# Shaping a minibinder against Sphingobium lactoylglutathione lyase

We begin with a 77-residue minibinder that lays its last strand alongside a strand of its target, lactoylglutathione lyase from Sphingobium. All the structures and outcomes we discuss are computed predictions, and none has been measured.

Target sequence: MIDHIGFAVSDAGRSRDFYDELLGAIGLRRLRTVAAAENGSGGDAHGYGRDEDAFFWFGDNEAVGEGTHVAFRVENRAMVHAFHAAGLRAGGKDNGAPGLRPRYGASYYAAFILDPDGINVEAVCYAMEEPSASVDGDAP

Starting binder: RRYTLRFEPLPPLPGAPPDRGRARLFVLDERGRPVDSIELAVSLPAKFEPTDSHDDPDGDRLNFRLNGNPWHLVVRD

This is the structural model for those sequences.
Amino acid sequence: MIDHIGFAVSDAGRSRDFYDELLGAIGLRRLRTVAAAENGSGGDAHGYGRDEDAFFWFGDNEAVGEGTHVAFRVENRAMVHAFHAAGLRAGGKDNGAPGLRPRYGASYYAAFILDPDGINVEAVCYAMEEPSASVDGDAP
Amino acid sequence: RRYTLRFEPLPPLPGAPPDRGRARLFVLDERGRPVDSIELAVSLPAKFEPTDSHDDPDGDRLNFRLNGNPWHLVVRD
């Protein structure tokens, strides 16, 4: 089973401050920090997740390349809005306001922020209640 | 025990921006069978380069570059 995934950033402290705000808006927390002295790689690393599971990591011991895109699935559209607002507050750059993206699917609702390194970060919500389904009329 | 990675580009969604892609990254066992996978959003053109890996008792770390960025994926039994 995949335990976690991680990538490089240019400045782990700057990225930490950004992602604390951004990911906090969608219920994720910084659960782990590995200091450069402990890492052996010469860079700090931070891990984010839920319920003691740190599944999203970054560290600053290598140069950042182009074209990184990371997407977080969230439960509802309000969280997509909170993500985008928090990203702007944290100093990120708007890369797509919350809204439907029908080209990606009828219920695909997403927002996009560029992080301090220009990494494209997305929150996406799907309609889990099958928005195209016929309604039988007797909802509780 | 020993895992490798396979990067498989996915077809672009109709109407997607020309620089936006998706891919699936498979974790393969020693017989080349997929045992897990994750979907990644990627900027196009996508360049995937596995680099090195470490097998150890607590987990297997698989390093790669995606569009020049260093990434790692940890697999646990």

Binder residues Pro70, His72, Val74 and Arg76 make backbone hydrogen bonds along the target strand running from Met1 to Ala8. Between them, Trp71 rests against target Ile5, Phe7 and Thr68, while Leu73 joins binder Val27, Asp36 and Ile38 around target Ile2. Binder Asn69 meets the target loop around Gly65. Elsewhere, binder Leu13, Pro17 and Arg20 gather at Tyr104 in a target helix.

We compare each variant with the baseline, meaning the best design so far.

## 1. Arg20 to Ile

We change Arg20 to Ile on the binder's second strand, and predicted affinity is about the same. Arginine hydrogen-bonds to target Tyr104 and Tyr108, lies against Phe112 and forms a salt bridge with Glu122. Isoleucine only grazes target His69. The contacts do not explain why giving up so much costs so little. We keep the starting design.

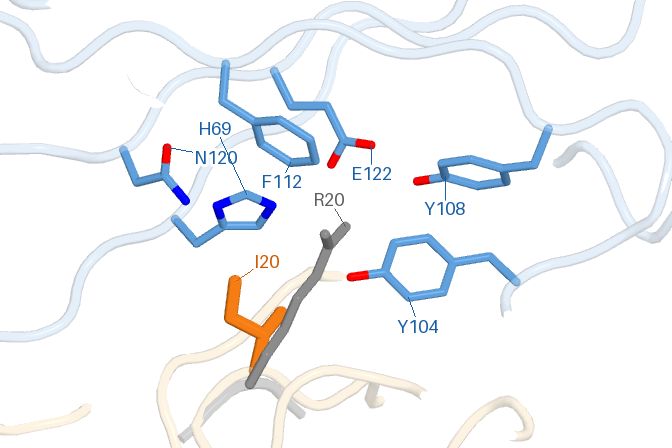
Binder Arg20 to Ile, with the old side chain gray, the new one orange, and target residues including His69, Tyr104, Tyr108, Phe112 and Glu122 blue. Dashes in these pictures mark polar contacts in a single prediction; only those that persist from model to model count as bonds in the text.

## 2. Asp60 to Tyr

With Asp60 to Tyr, on the binder's fifth strand, predicted binding is stronger. Neither residue makes a lasting contact with the target, and backbone hydrogen bonds to target Glu66 and Gly67 actually disappear elsewhere. The interface offers no clear reason for the gain, but this variant becomes the baseline.

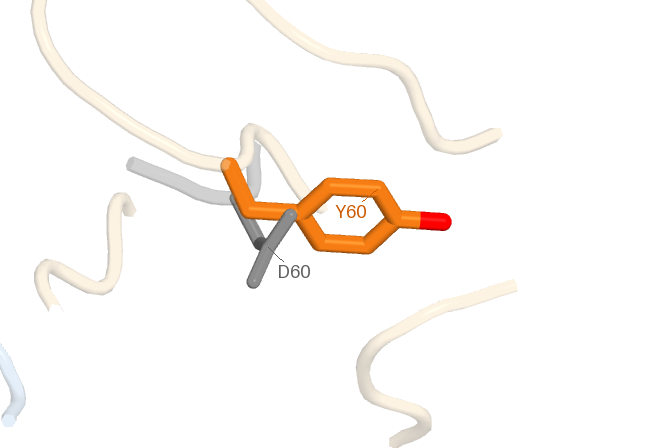
Binder Asp60 to Tyr, with no target residue near enough to show.

## 3. Ala41 to Pro and Leu62 to Asn

Now we pair Ala41 to Pro, on the binder's third strand, with Leu62 to Asn, on its fifth, and predicted affinity increases greatly. Alanine touches target His69, whereas proline's ring reaches Val70 too. Binder position 62 has no persistent target contact either way.

Meanwhile, binder Trp71 loses a contact with target Val70, and binder Asp58 settles against target His4 and forms a salt bridge with Arg32, though it also approaches the like-charged Asp3. This variant alone cannot divide the credit. Both substitutions go forward.

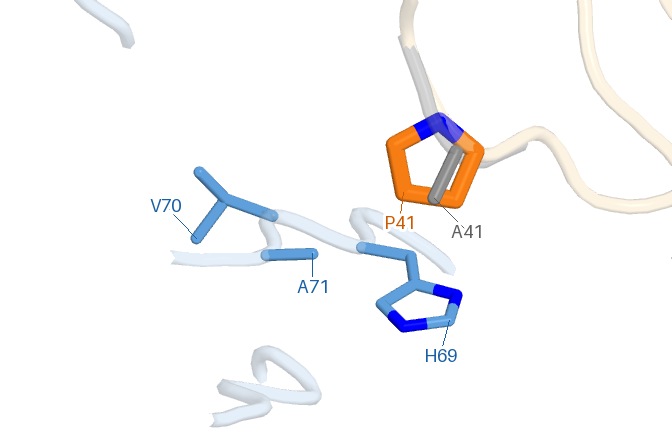
Binder Ala41 to Pro beside target His69, Val70 and Ala71.

## 4. Pro41 to Ala and Trp71 to Asp

Combining Pro41 to Ala with Trp71 to Asp, on the binder's pairing strand, makes predicted binding much weaker. Alanine gives up target Val70. Where tryptophan covers target Ile5, Phe7 and Thr68, aspartate reaches only Phe7. A small, charged side chain probably suits this largely nonpolar patch poorly, although either substitution could account for the loss. Neither is kept.

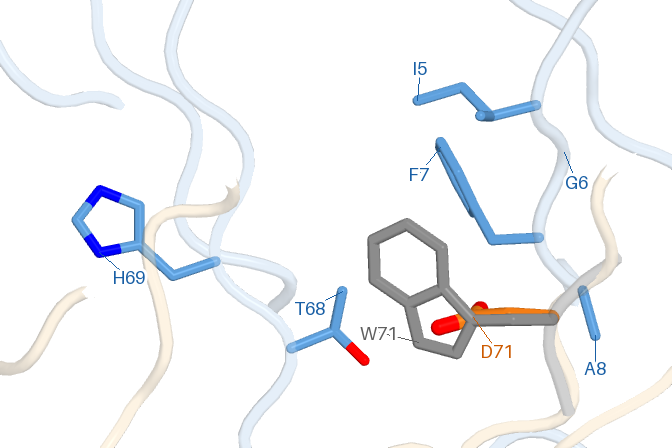
Binder Trp71 to Asp among target residues including Ile5, Phe7 and Thr68.

## 5. Gly15 to Trp

In a binder loop we change Gly15 to Trp, and predicted affinity is lower. Glycine hardly meets target Arg103, while tryptophan lies against both Arg103 and Tyr104. So notice that added contact need not help. Perhaps the loop depends on glycine's backbone freedom. Glycine stays.

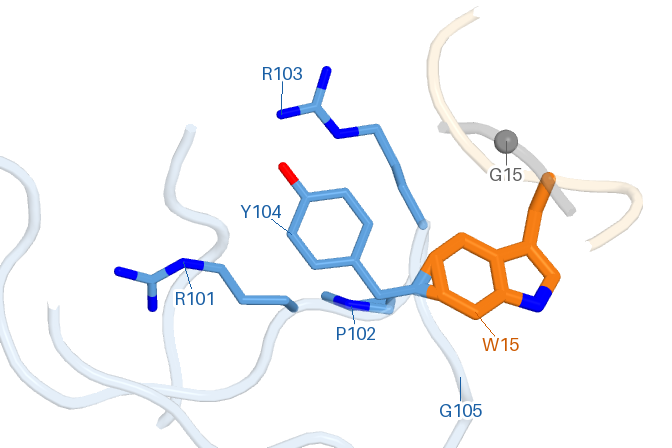
Binder Gly15 to Trp beside the target stretch from Arg101 to Gly105.

## 6. Asn69 to Met

Take Asn69 to Met, at the start of the binder's pairing strand: predicted affinity decreases sharply. Asparagine hydrogen-bonds to target Thr68 and to the backbone of Gly65 and Glu66. With methionine, the binder cannot be placed reliably, so we have no new contacts to read. Losing a compact amide that can bond to this loop is a plausible cause. The baseline stands.

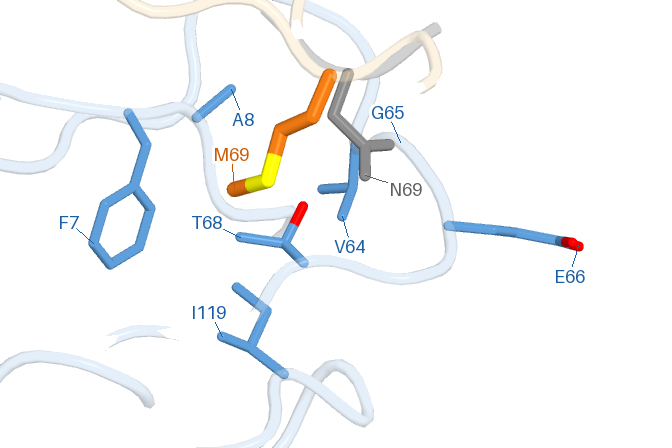
Binder Asn69 to Met near target residues including Val64, Gly65, Glu66 and Thr68.

## 7. Pro14 to Leu

Changing Pro14 to Leu in the binder loop leaves predicted binding essentially unchanged. Proline only brushes target Arg103, and leucine finds no regular partner. Binder Ser43 also loses its hydrogen bond to the backbone of target Gly67, at no evident cost. Position 14 looks peripheral, and we retain proline.

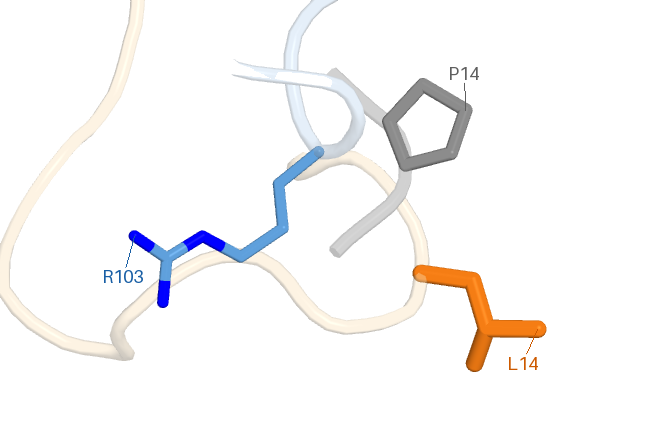
Binder Pro14 to Leu near target Arg103.

## 8. Pro41 to Ala

Here is binder Pro41 to Ala on its own, and predicted affinity is far lower. Proline's contact with target His69 and Val70 dwindles to a light touch on His69. Binder Asp58 also loses its contacts with target Asp3, His4 and Arg32.

This isolates proline's value: its rigid ring may both fill space and steady the strand. It also means that variant 4 cannot tell us how much binder Trp71 matters. We keep proline.

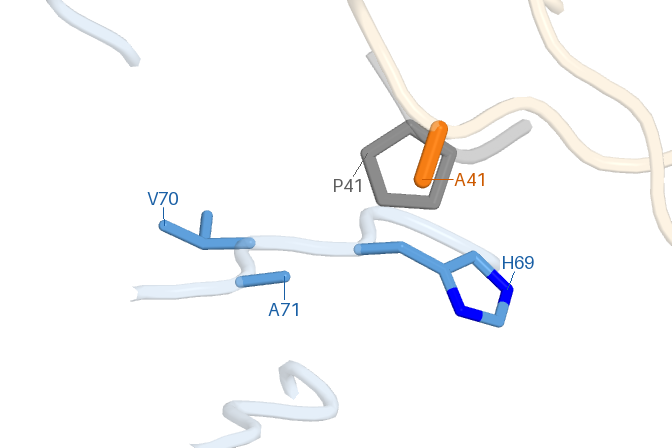
Binder Pro41 to Ala beside target His69, Val70 and Ala71.

## 9. Arg20 to Ile

Binder Arg20 to Ile returns on the current baseline, and predicted binding is weaker. Arginine here hydrogen-bonds to target Tyr104, which isoleucine scarcely reaches. That bond may matter now, yet losing it in variant 1 makes little difference. The effect evidently depends on the surrounding design, in a way these contacts leave unexplained. Arginine remains.

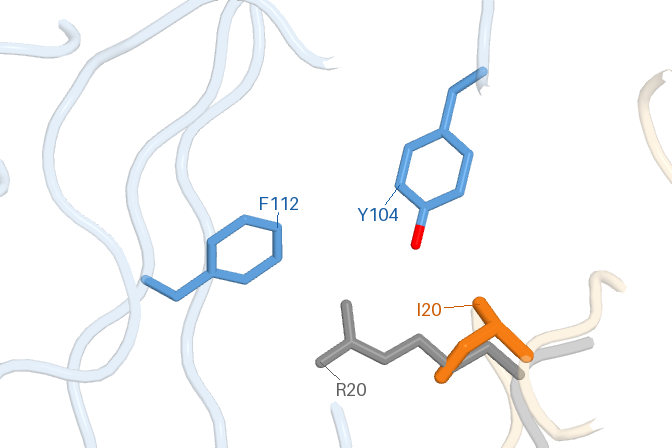
Binder Arg20 to Ile near target Tyr104 and Phe112.

## 10. Val74 to Arg

When we change Val74 to Arg on the binder's pairing strand, predicted affinity decreases greatly. Arginine preserves valine's backbone bonds to target Asp3 and His4, still rests on His4, and adds a salt bridge to Asp3. Binder His72 gains a hydrogen bond to target His4 as well.

However, binder Asp58 loses its contacts, including the salt bridge to target Arg32. The long, positive side chain may disrupt an arrangement worth more than the one it creates. We stay with valine.

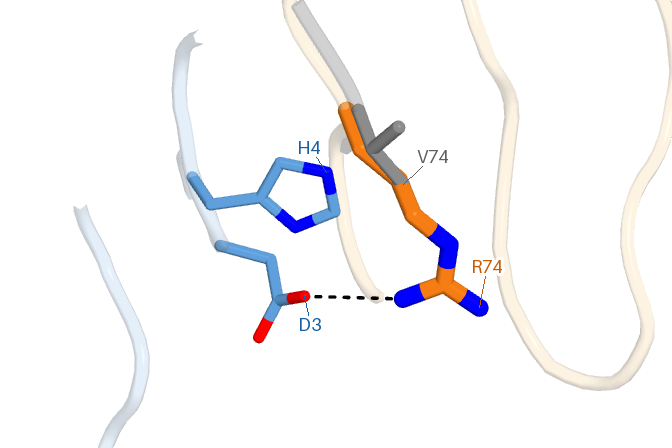
Binder Val74 to Arg opposite target Asp3 and His4.

## 11. Gly15 to Ile and Arg65 to Met

Gly15 to Ile in the binder loop, together with Arg65 to Met on the fifth strand, gives far weaker predicted binding. The original residues only skim target Arg103 and Glu62, respectively, and the variant has no dependable placement on the target. A loop that prefers glycine would fit variant 5 too, but we cannot separate these substitutions. Both are dropped.

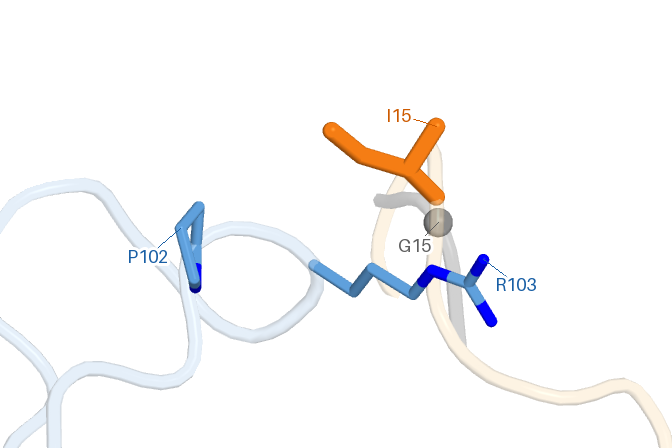
Binder Gly15 to Ile near target Pro102 and Arg103.

## 12. Pro70 to Ser

We change Pro70 to Ser on the binder's pairing strand, and predicted affinity is much higher. Serine retains the backbone bond to target Ala8 and the contact with Glu62, and adds hydrogen bonding to the backbone of Ala63. Unlike proline, serine has a backbone NH and a hydroxyl to offer, which probably explains the gain.

Next door, binder Asn69 trades its bonds to target Glu66 and Thr68 for a bond to the Ala8 backbone and contact with Val64. This is our new baseline.

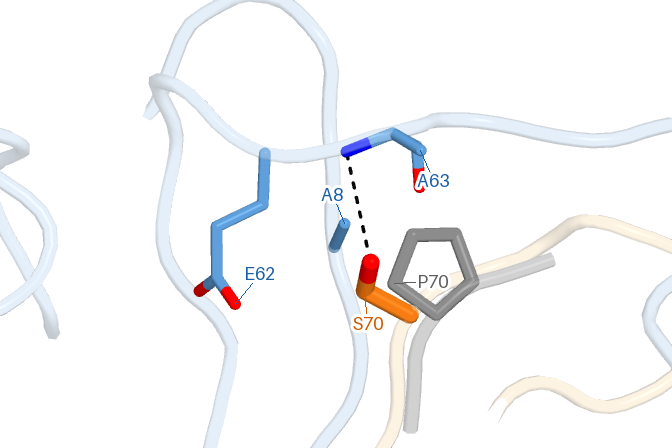
Binder Pro70 to Ser with target Ala8, Glu62 and Ala63.

## 13. Asp58 to Pro and Asn69 to Asp

With Asp58 to Pro in a binder loop and Asn69 to Asp on the pairing strand, predicted binding is much weaker. Proline gives up target His4 and the Arg32 salt bridge. The new aspartate still bonds to target Gly65 and picks up Thr68, but loses the Ala8 backbone, perhaps because its side chain cannot donate a hydrogen bond. Binder Pro41 also slips off target Val70. Either substitution could be responsible, and neither goes forward.

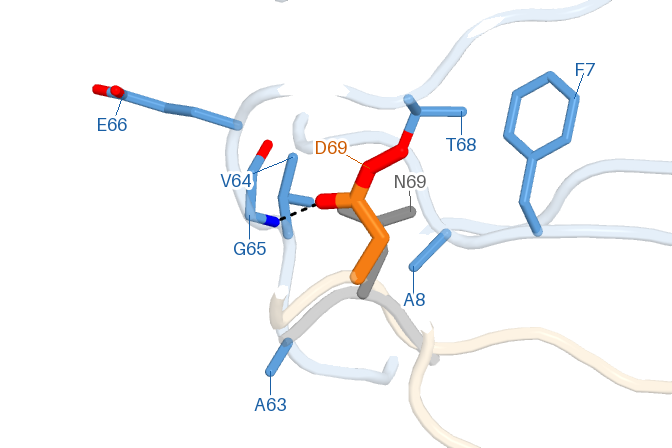
Binder Asn69 to Asp near target residues including Ala8, Val64, Gly65 and Thr68.

## 14. Pro14 to Gln

After Pro14 to Gln in the binder loop, predicted affinity holds roughly steady. Proline makes glancing contact with target Arg103 and Tyr104, and glutamine with Arg103 alone. As with leucine, little seems to depend on this side chain. The baseline is unchanged.

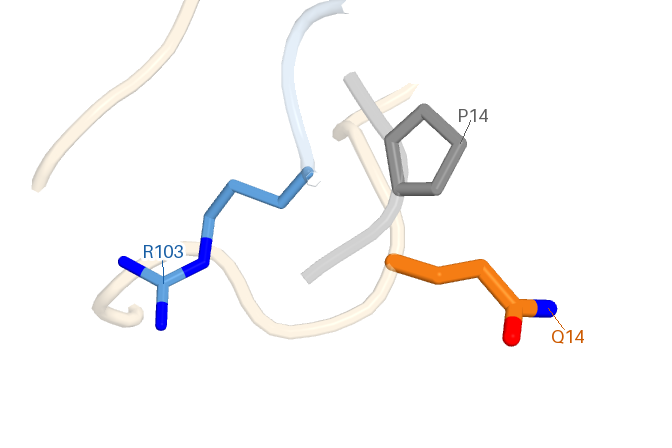
Binder Pro14 to Gln near target Arg103.

## 15. Arg20 to Ile and Pro41 to Ala

Put binder Arg20 to Ile together with Pro41 to Ala, and predicted affinity decreases steeply. Position 20 exchanges its hydrogen bond to target Tyr104 for contact with His69. Alanine loses target Val70 and only brushes His69 and Ala71. Each substitution is unfavorable alone on the previous baseline, and isoleucine's new contact does not rescue the pair. We keep neither.

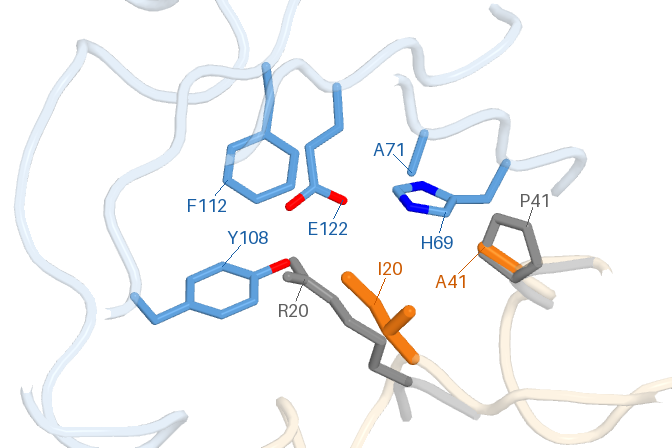
Binder Arg20 to Ile and Pro41 to Ala, with the old binder overlaid on the new pose near target His69, Ala71, Tyr108, Phe112 and Glu122.

## 16. Asp36 to Glu and Ser37 to Ala

On the binder's third strand, Asp36 to Glu and Ser37 to Ala yield lower predicted affinity. Glutamate, like aspartate, touches target Met1 and Ile2 and hydrogen-bonds to the Ile2 backbone. Alanine loses only serine's faint contact with Ile2. Such small differences do not explain the result, and the baseline stays.

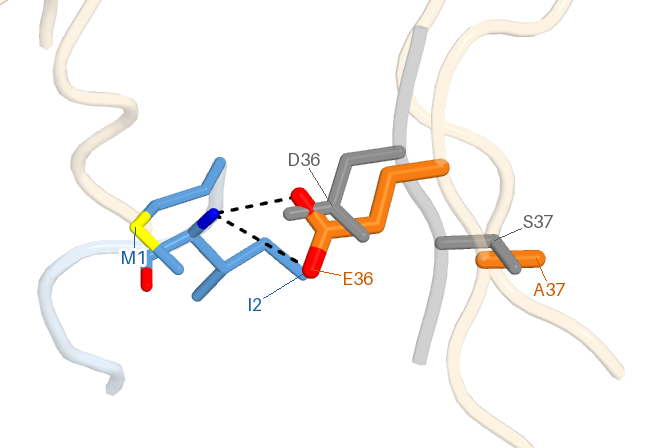
Binder Asp36 to Glu and Ser37 to Ala beside target Met1 and Ile2.

## What this target wants from a binder

Our best design is variant 12, with far stronger predicted binding than the start. It carries Ala41 to Pro, Asp60 to Tyr, Leu62 to Asn and Pro70 to Ser.

Final binder: RRYTLRFEPLPPLPGAPPDRGRARLFVLDERGRPVDSIELPVSLPAKFEPTDSHDDPDGYRNNFRLNGNSWHLVVRD

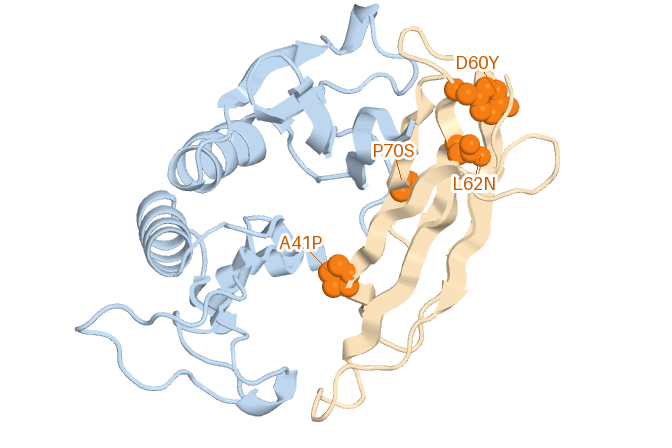
The whole final complex, with the target pale blue, the binder pale orange, and side chains that differ from the start as orange spheres.

The predictions favor a binder strand paired with target Met1 through Ala8, with nonpolar side chains covering target Ile2, Ile5 and Phe7. Binder Val27, Ile38, Trp71 and Leu73 supply that cover, though none is tested alone. Beside the target loop, they favor hydrogen-bond donors: serine over proline at binder position 70, and asparagine at 69. At binder position 41, by contrast, proline is strongly preferred to alanine against target His69 and Val70.

They also favor keeping the binder's compact Val74, flexible Gly15 and, in the improved design, hydrogen-bonding Arg20. An acidic binder residue 58 facing target Arg32 probably helps. Binder Tyr60 is favored for unclear reasons, Asn62 is never isolated, and position 14 tolerates both alternatives tried.

On the binder, the predictions argue against bulk at 15, methionine at 69, arginine at 74 and, less certainly, aspartate at 71. Even a new salt bridge can come with weaker predicted binding, so judge each substitution by what happens across the whole interface.